The target is Translation machinery-associated protein 22 from Magnoliopsida, possibly a single domain of it.

Target sequence: MHVARQEVVIEKVVRNKRKSITIIKGMELFGIKLSDASKKLGKKFATGASVVKGPTEKEQIDVQGDIAYDIVEFITETWPDVPETAIYFIEDGRKVPAA

Starting binder sequence: SEEDLIDYENPNQEDLKRAERALENELKGELKLDDGYIAEIDELERRLGKDEDSPEGRRIEREYLRLEAEYERRFRRLYRRMDRIDRILNQ

Predicted structure:
């Protein structure tokens, strides 16, 4: 039996010179309801957050702003079942450990 | 608004859930408006060819900062309204 890898991947996407979106994928793999996580993120960072379908039709959380580093600590404190060692960033198209 | 129809002394589950769905739809609308404003400002800069140090560039930057602060306040208020509903639902 093959078990899916549990990881959270965070990617900053620059929309234009003034606007970035932080994309969070994989929180559902830890049993987290994405709608609940989206609301907590929006409240914590006073910004727009929503659950959307990405290009692969899998759901993801889009958070307005360039807050990728601030999100890691918030996630591990809010959802202890997501360890920092399971969190990765996308840098230059590659997955890089958050730690 | 759907939250205005709630009897907060005797709330019922269906009215609360309806209000929550309405607030989620409101959030989606605010995200679309915010995207639209930013895109319009960027297009204006591209058309005018202004750098940040010109008088016109500085005016555009001030307008962007004003809009950003306004949207931060709108999102904060919206999340507080949603949080109020969530608290009652989870009592």
């Amino acid at each position: 039996m093959h078990v899916a890898r549990q990881e959270v991947v965070i990617e900053k996407v620059v929309r234009n010179k003034r606007k970035s979106i932080t994309i969070i994928k994989g929180m559902e793999l830890f049993g987290i309801k994405l709608s609940d996580a989206s609301k907590k993120l929006g409240k914590k960072f006073a910004t727009g957050a929503s659950v959307v379908k990405g290009p692969t039709e899998k759901e993801q959380i889009d958070v307005q702003g360039d807050i990728a580093y601030d999100i890691v600590e918030f996630i591990t404190e809010t959802w202890p079942d997501v360890p920092e060692t399971a969190i990765y960033f996308i840098e230059d198209g590659r997955k890089v450990p958050a730690a | 608004s759907e939250e205005d129809l709630i009897d907060y002394e005797n709330p019922n589950q269906e009215d609360l859930k309806r209000a929550e769905r309405a607030l989620e739809n409101e959030l989606k609308g605010e995200l679309k408006l915010d995207d639209g404003y930013i895109a319009e400002i960027d297009e204006l800069e591209r058309r005018l060819g202004k750098d940040e140090d010109s008088p016109e560039g500085r005016r555009i930057e001030r307008e962007y900062l004003r809009l950003e602060a306004e949207y931060e306040r709108r999102f904060r208020r919206l999340y507080r309204r949603m949080d109020r509903i969530d608290r009652i639902l989870n009592q």

All structures and changes in binding described here are computed predictions, not measurements.

## Step 1: Y64F

The substitution Y64F has essentially no expected effect on affinity relative to the template, the best design so far. In the binder's second helix, Y64 lies against target R18 and hydrogen-bonds to its backbone. Phenylalanine keeps the ring contact without the bond, which suggests that the hydroxyl is dispensable. The template is unchanged.

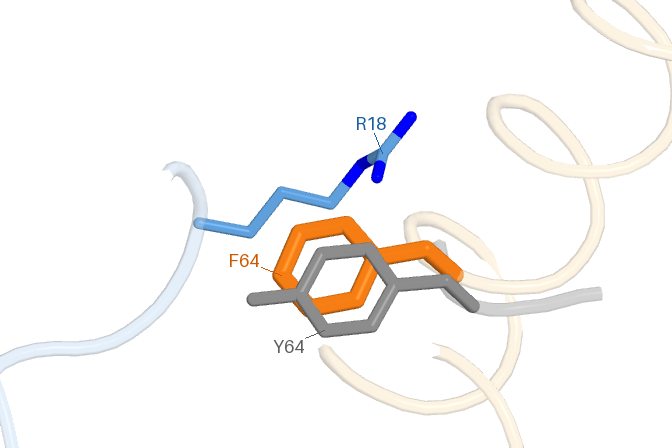
Y64F beside target R18, with the old side chain gray, the new one orange and target residues blue, as in all close-ups. Only one of the repeated predictions is pictured each time, with dashes for its possible hydrogen bonds; the text goes by what most predictions agree on, which may be fewer bonds.

## Step 2: E61Y, Y79W, D83Y

Together, E61Y, Y79W and D83Y greatly weaken predicted binding. In the template's second helix, E61 and D83 form salt bridges with target R18 and K43, while Y79 rests on target G42 and K43 and hydrogen-bonds to the backbone of T47 and A49. The variant cannot be placed reliably on the target. Lost charge and added bulk are both plausible causes, and the set is discarded.

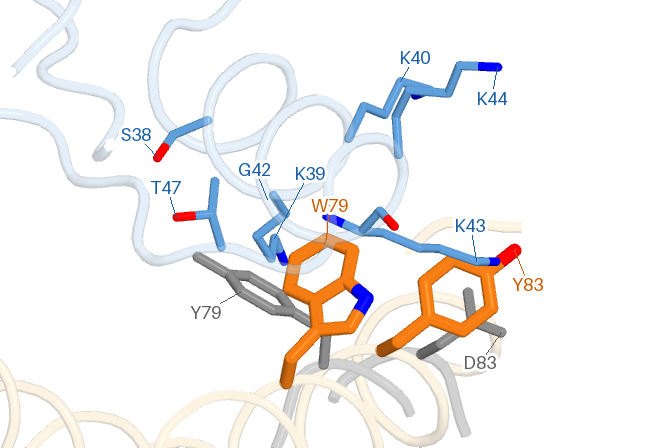
Y79W and D83Y, overlaid on the template's pose, near target K39, G42, K43 and T47.

## Step 3: L27Y, D42Q, R76M

With L27Y, D42Q and R76M, modelled affinity is sharply lowered. Binder L27, in the first helix, and R76, in the second, only graze target A49 and A46. Binder D42 is more engaged, hydrogen-bonding to target N16 and pairing with R18, and glutamine removes its charge. No dependable bound structure emerges to apportion the loss, and none of the three is kept.

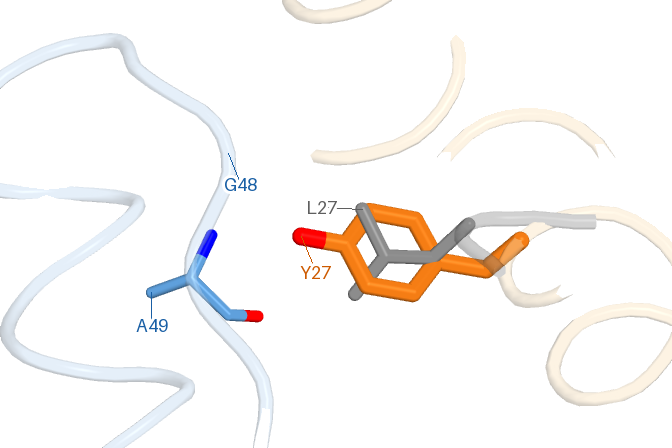
L27Y, superimposed on the template's pose, near target G48 and A49.

## Step 4: I38L, D42H, Y79N

Under I38L, D42H and Y79N, computed affinity goes down steeply. Binder I38 sits against target K19 from the first helix, and leucine changes its branching. Histidine removes the acid facing target R18, and asparagine is probably too short to reach the target backbone as Y79 does. The binding mode becomes uncertain, so the individual effects are unknown. The template stands.

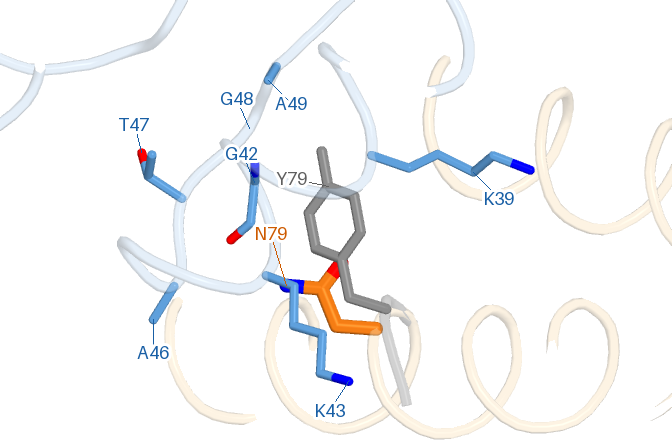
Y79N, laid onto the template's pose, near target G42, K43, T47 and A49.

## Step 5: E45K, E61N, D86H

A binder carrying E45K, E61N and D86H is expected to bind much less strongly. Each removes an acid from a salt bridge: binder E45 pairs with target K17 and R18, E61 with R18, and D86 with K39. The new lysine would also face positive charges. Poorer charge complementarity is a reasonable inference, although the variant has no trustworthy placement to confirm it. It is set aside.

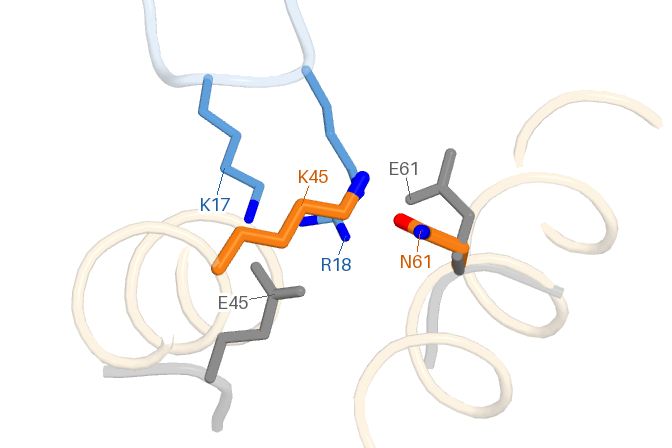
E45K and E61N, overlaid on the template's pose, beside target K17 and R18.

## Step 6: L27M, Y64W, F75N

Under L27M, Y64W and F75N, predicted binding is far worse. Binder F75, in the second helix, covers the target loop at T47 and G48, and asparagine offers little nonpolar surface in its place. Tryptophan enlarges the ring against target R18, while methionine alters a marginal contact with target A49. The complex is too uncertain to separate these effects, and the template is retained.

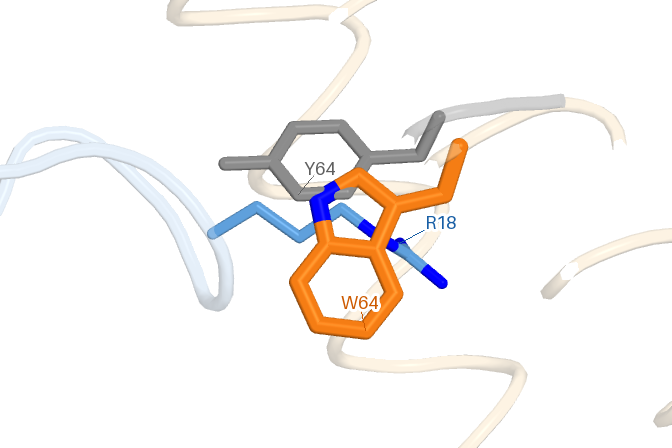
Y64W, superimposed on the template's pose, beside target R18.

## Step 7: E61N

The expected effect of E61N alone on affinity is negligible. The binder's salt bridge to target R18 gives way to a glancing contact, perhaps tolerated because binder D42 and E45 also pair with that arginine. The loss in step 5 therefore probably involves E45K, D86H or the combined removal of acids. The template keeps E61.

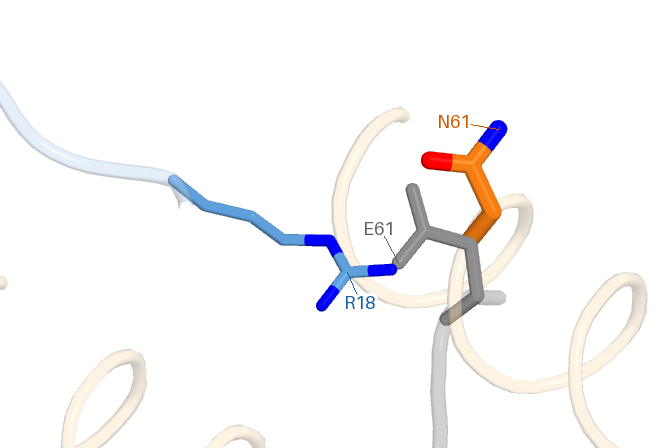
E61N beside target R18.

## Step 8: Y79K

Y79K in the binder greatly weakens modelled binding. Lysine replaces the ring that lies on target G42 and K43 and the hydroxyl suited to bonding with the backbone of T47 and A49. It also brings positive charge close to target K39 and K43. No reliable complex results. This isolated substitution suggests that Y79 is an anchor, and the tyrosine stays.

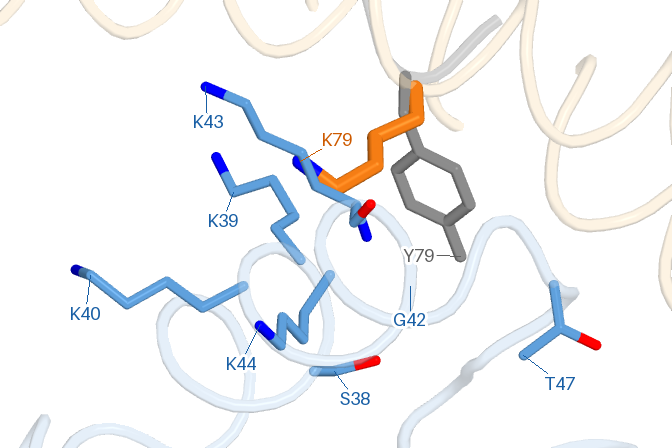
Y79K, laid onto the template's pose, near target K39, G42, K43 and T47.

## Step 9: L31Y, D42L, D83P

With L31Y, D42L and D83P, predicted affinity is markedly lowered. Binder L31, in the first helix, fits against target G48 and Q64, where tyrosine may be too large. The other substitutions remove the acids that pair with target R18 and K43, and proline is liable to distort the second helix. Without a credible bound structure, none can be singled out, and all are dropped.

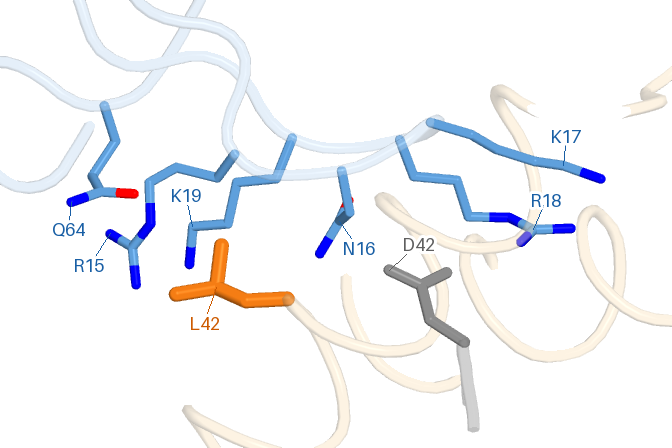
D42L, overlaid on the template's pose, near target N16, K17, R18 and K19.

## Step 10: D42K, Y64E, Y79W

Under D42K, Y64E and Y79W, expected affinity falls a long way. Binder position 42 reverses its charge beside target R18, and position 64 loses the ring that lies against the same arginine. Tryptophan at position 79 lacks the hydroxyl for the target's T47 and A49 backbone. Any of these could contribute, but the variant's placement is unresolved. The template is unchanged.

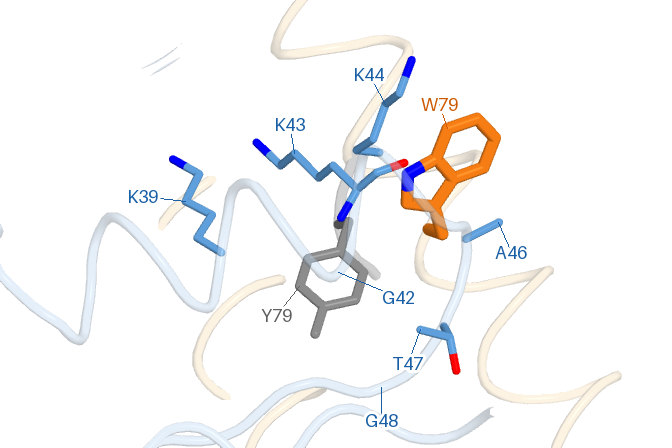
Y79W near target G42, K43, T47 and G48.

## Step 11: Y64W

With Y64W alone, the binder is predicted to bind less strongly, and its position on the target is uncertain. Since phenylalanine is tolerated here, the missing hydrogen bond to target R18 is an unlikely cause, and the larger indole probably fits poorly. The loss is smaller than in step 6, suggesting that the other substitutions there add to it. Y64W is not adopted.

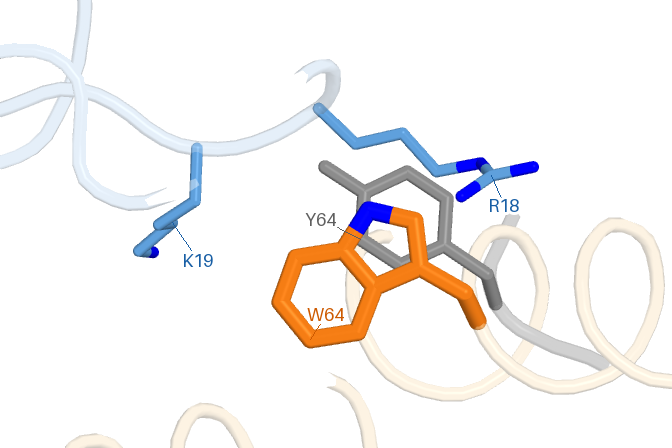
Y64W beside target R18 and K19.

## Step 12: D34Q

Under D34Q, computed binding is better. Binder D34, in the first helix, forms a salt bridge with target K19, whereas glutamine makes no persistent contact with the target. The contacts do not explain the gain. Binder D35 still pairs with K19, so a second acid may be redundant, and glutamine generally suits a helix better than aspartate. This variant becomes the template.

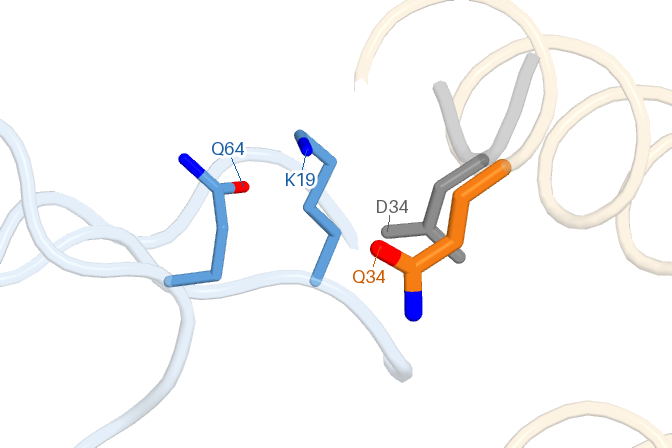
D34Q near target K19 and Q64.

## Step 13: K28R, D35G, F75I

The predicted effect of K28R, D35G and F75I on affinity is strongly detrimental. Binder K28 brushes target S50 and V51, while arginine holds no stable contact. Glycine gives up the salt bridge to target K19, and isoleucine meets target A46 instead of T47 and G48.

Elsewhere, binder L31 trades target Q64 for T47, E72 leaves target A46, D83 settles against target K43, and Y79 loses its hydrogen bond to target A49. These changes suggest a shifted interface that cannot be assigned to one substitution. The set is discarded.

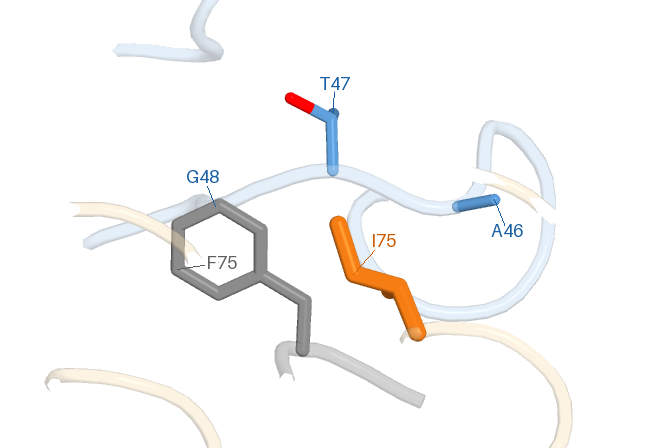
F75I near target A46, T47 and G48.

## Step 14: L31I

L31I in the binder greatly strengthens predicted binding. Isoleucine contacts target G48 and Q64 just as leucine does, and the only addition is packing between binder D83 and target K43. The contacts alone do not account for so large a gain. The β-branched side chain may fit more closely against the surface left open by the glycine. L31I joins D34Q in the template.

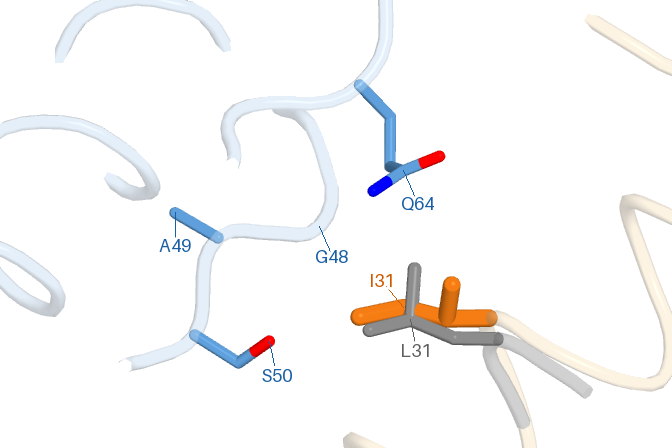
L31I beside target G48, A49, S50 and Q64.

## Step 15: I38T

With I38T, modelled affinity is neither appreciably raised nor lowered. Binder I38 lies against target K19, whereas the smaller, polar threonine only skims N16 and K19. That nonpolar contact appears to contribute little. The template keeps isoleucine.

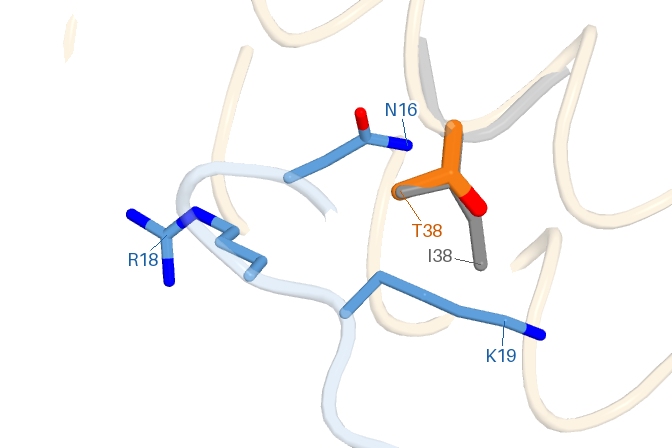
I38T near target N16, R18 and K19.

## Step 16: I31Q

Under I31Q, computed affinity drops sharply. Glutamine keeps the contact with target Q64 but hydrogen-bonds to the backbone of G48 instead of packing against it. Binder F75 gains a contact with target A46, while K28 loses target S50, I38 loses target K19, and Y79 loses its bond to target A49. The site seems to need a compact nonpolar group, for which a new hydrogen bond is a poor exchange. I31 stays.

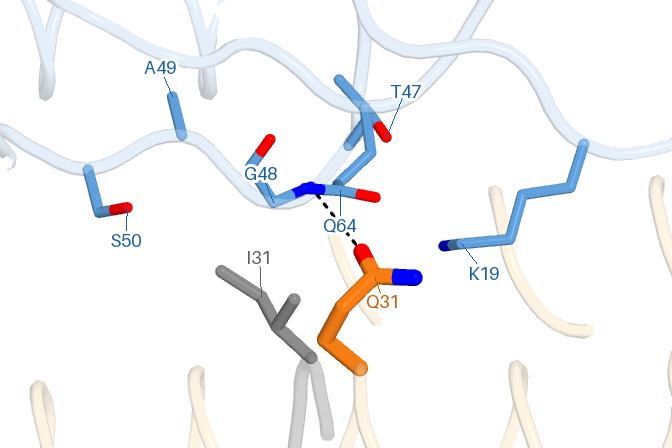
I31Q near target T47, G48, A49 and Q64.

## Step 17: D83W

A binder carrying D83W is expected to bind less strongly. Tryptophan spreads across target K39, K40 and K43 but forfeits the salt bridge to K43. Binder D86 also comes close to the like-charged target D36, and binder K28 loses its contact with target S50. Charge pairing appears more useful than broader coverage on this lysine-rich helix, so D83 is retained.

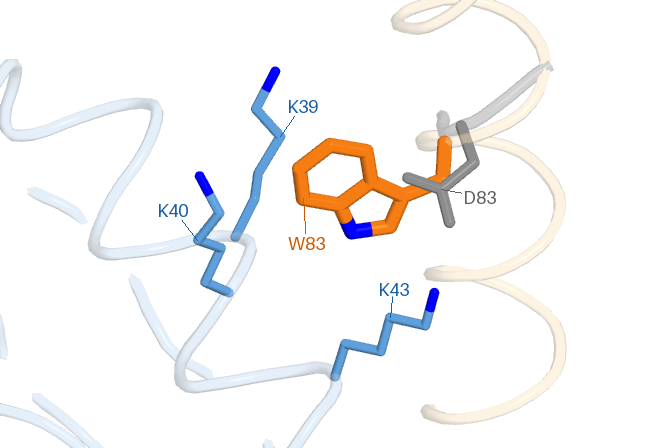
D83W against target K39, K40 and K43.

## Step 18: L27V, E45D, Y64F

Under L27V, E45D and Y64F, predicted binding is better. Valine, like leucine, only grazes target G48 and A49. The shorter acid at binder position 45 keeps its salt bridge to target R18 but loses K17, and F64 keeps the ring contact with R18 without the backbone hydrogen bond. Binder D42 now rests against target N16, giving up its hydrogen bond there and its salt bridge to R18.

These contacts offer no clear reason for the gain. Y64F alone has little effect in step 1, on an earlier template, and the other two are not isolated. All three are carried forward.

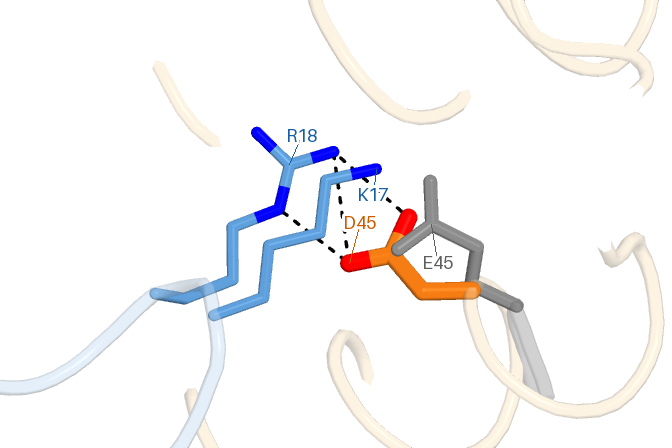
E45D beside target K17 and R18.

## The final design

The best design overall carries L27V, L31I, D34Q, E45D and Y64F. It is predicted to bind far more strongly than the starting design, with a confidently modelled interface.

Final binder sequence: SEEDLIDYENPNQEDLKRAERALENEVKGEIKLQDGYIAEIDELDRRLGKDEDSPEGRRIEREFLRLEAEYERRFRRLYRRMDRIDRILNQ

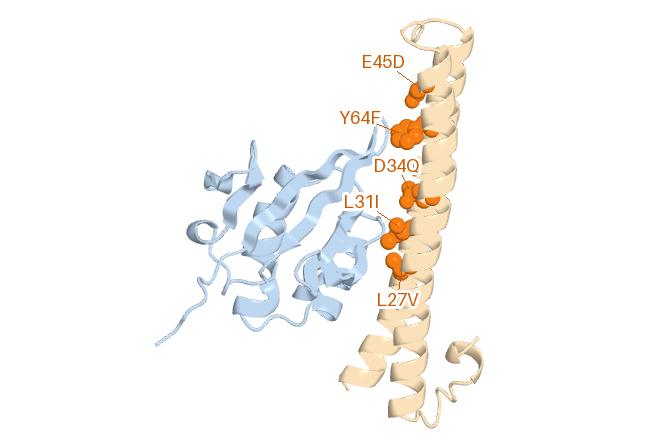
The whole final complex, with the target pale blue, the binder pale orange and side chains that differ from the start as orange spheres.

## What the target wants from a binder

The predictions favor a closely fitted nonpolar center flanked by acids. Binder position 31, against target G48 and Q64, does best with isoleucine, ahead of leucine and glutamine. Tyrosine at position 79 lies on the target helix at K39, G42 and K43 and bonds to the backbone of T47 and A49. F75 covers target T47 and G48, although it is never varied alone. Position 64 accepts phenylalanine or tyrosine against target R18.

Around this center, binder E20 and D86 pair with target K39, D83 with K43, D35 with K19, E52 with K17, and D45 and E61 with R18. Not every contact is needed: position 61 tolerates asparagine, position 38 tolerates threonine, and position 34 does better with glutamine than with its original acid.

The predictions disfavor glutamine at binder position 31, lysine at 79 and tryptophan at 64 or 83. Removing several acids at once, or placing positive charge opposite the target's lysines and arginine, also looks unfavorable, though that evidence comes mostly from combined substitutions.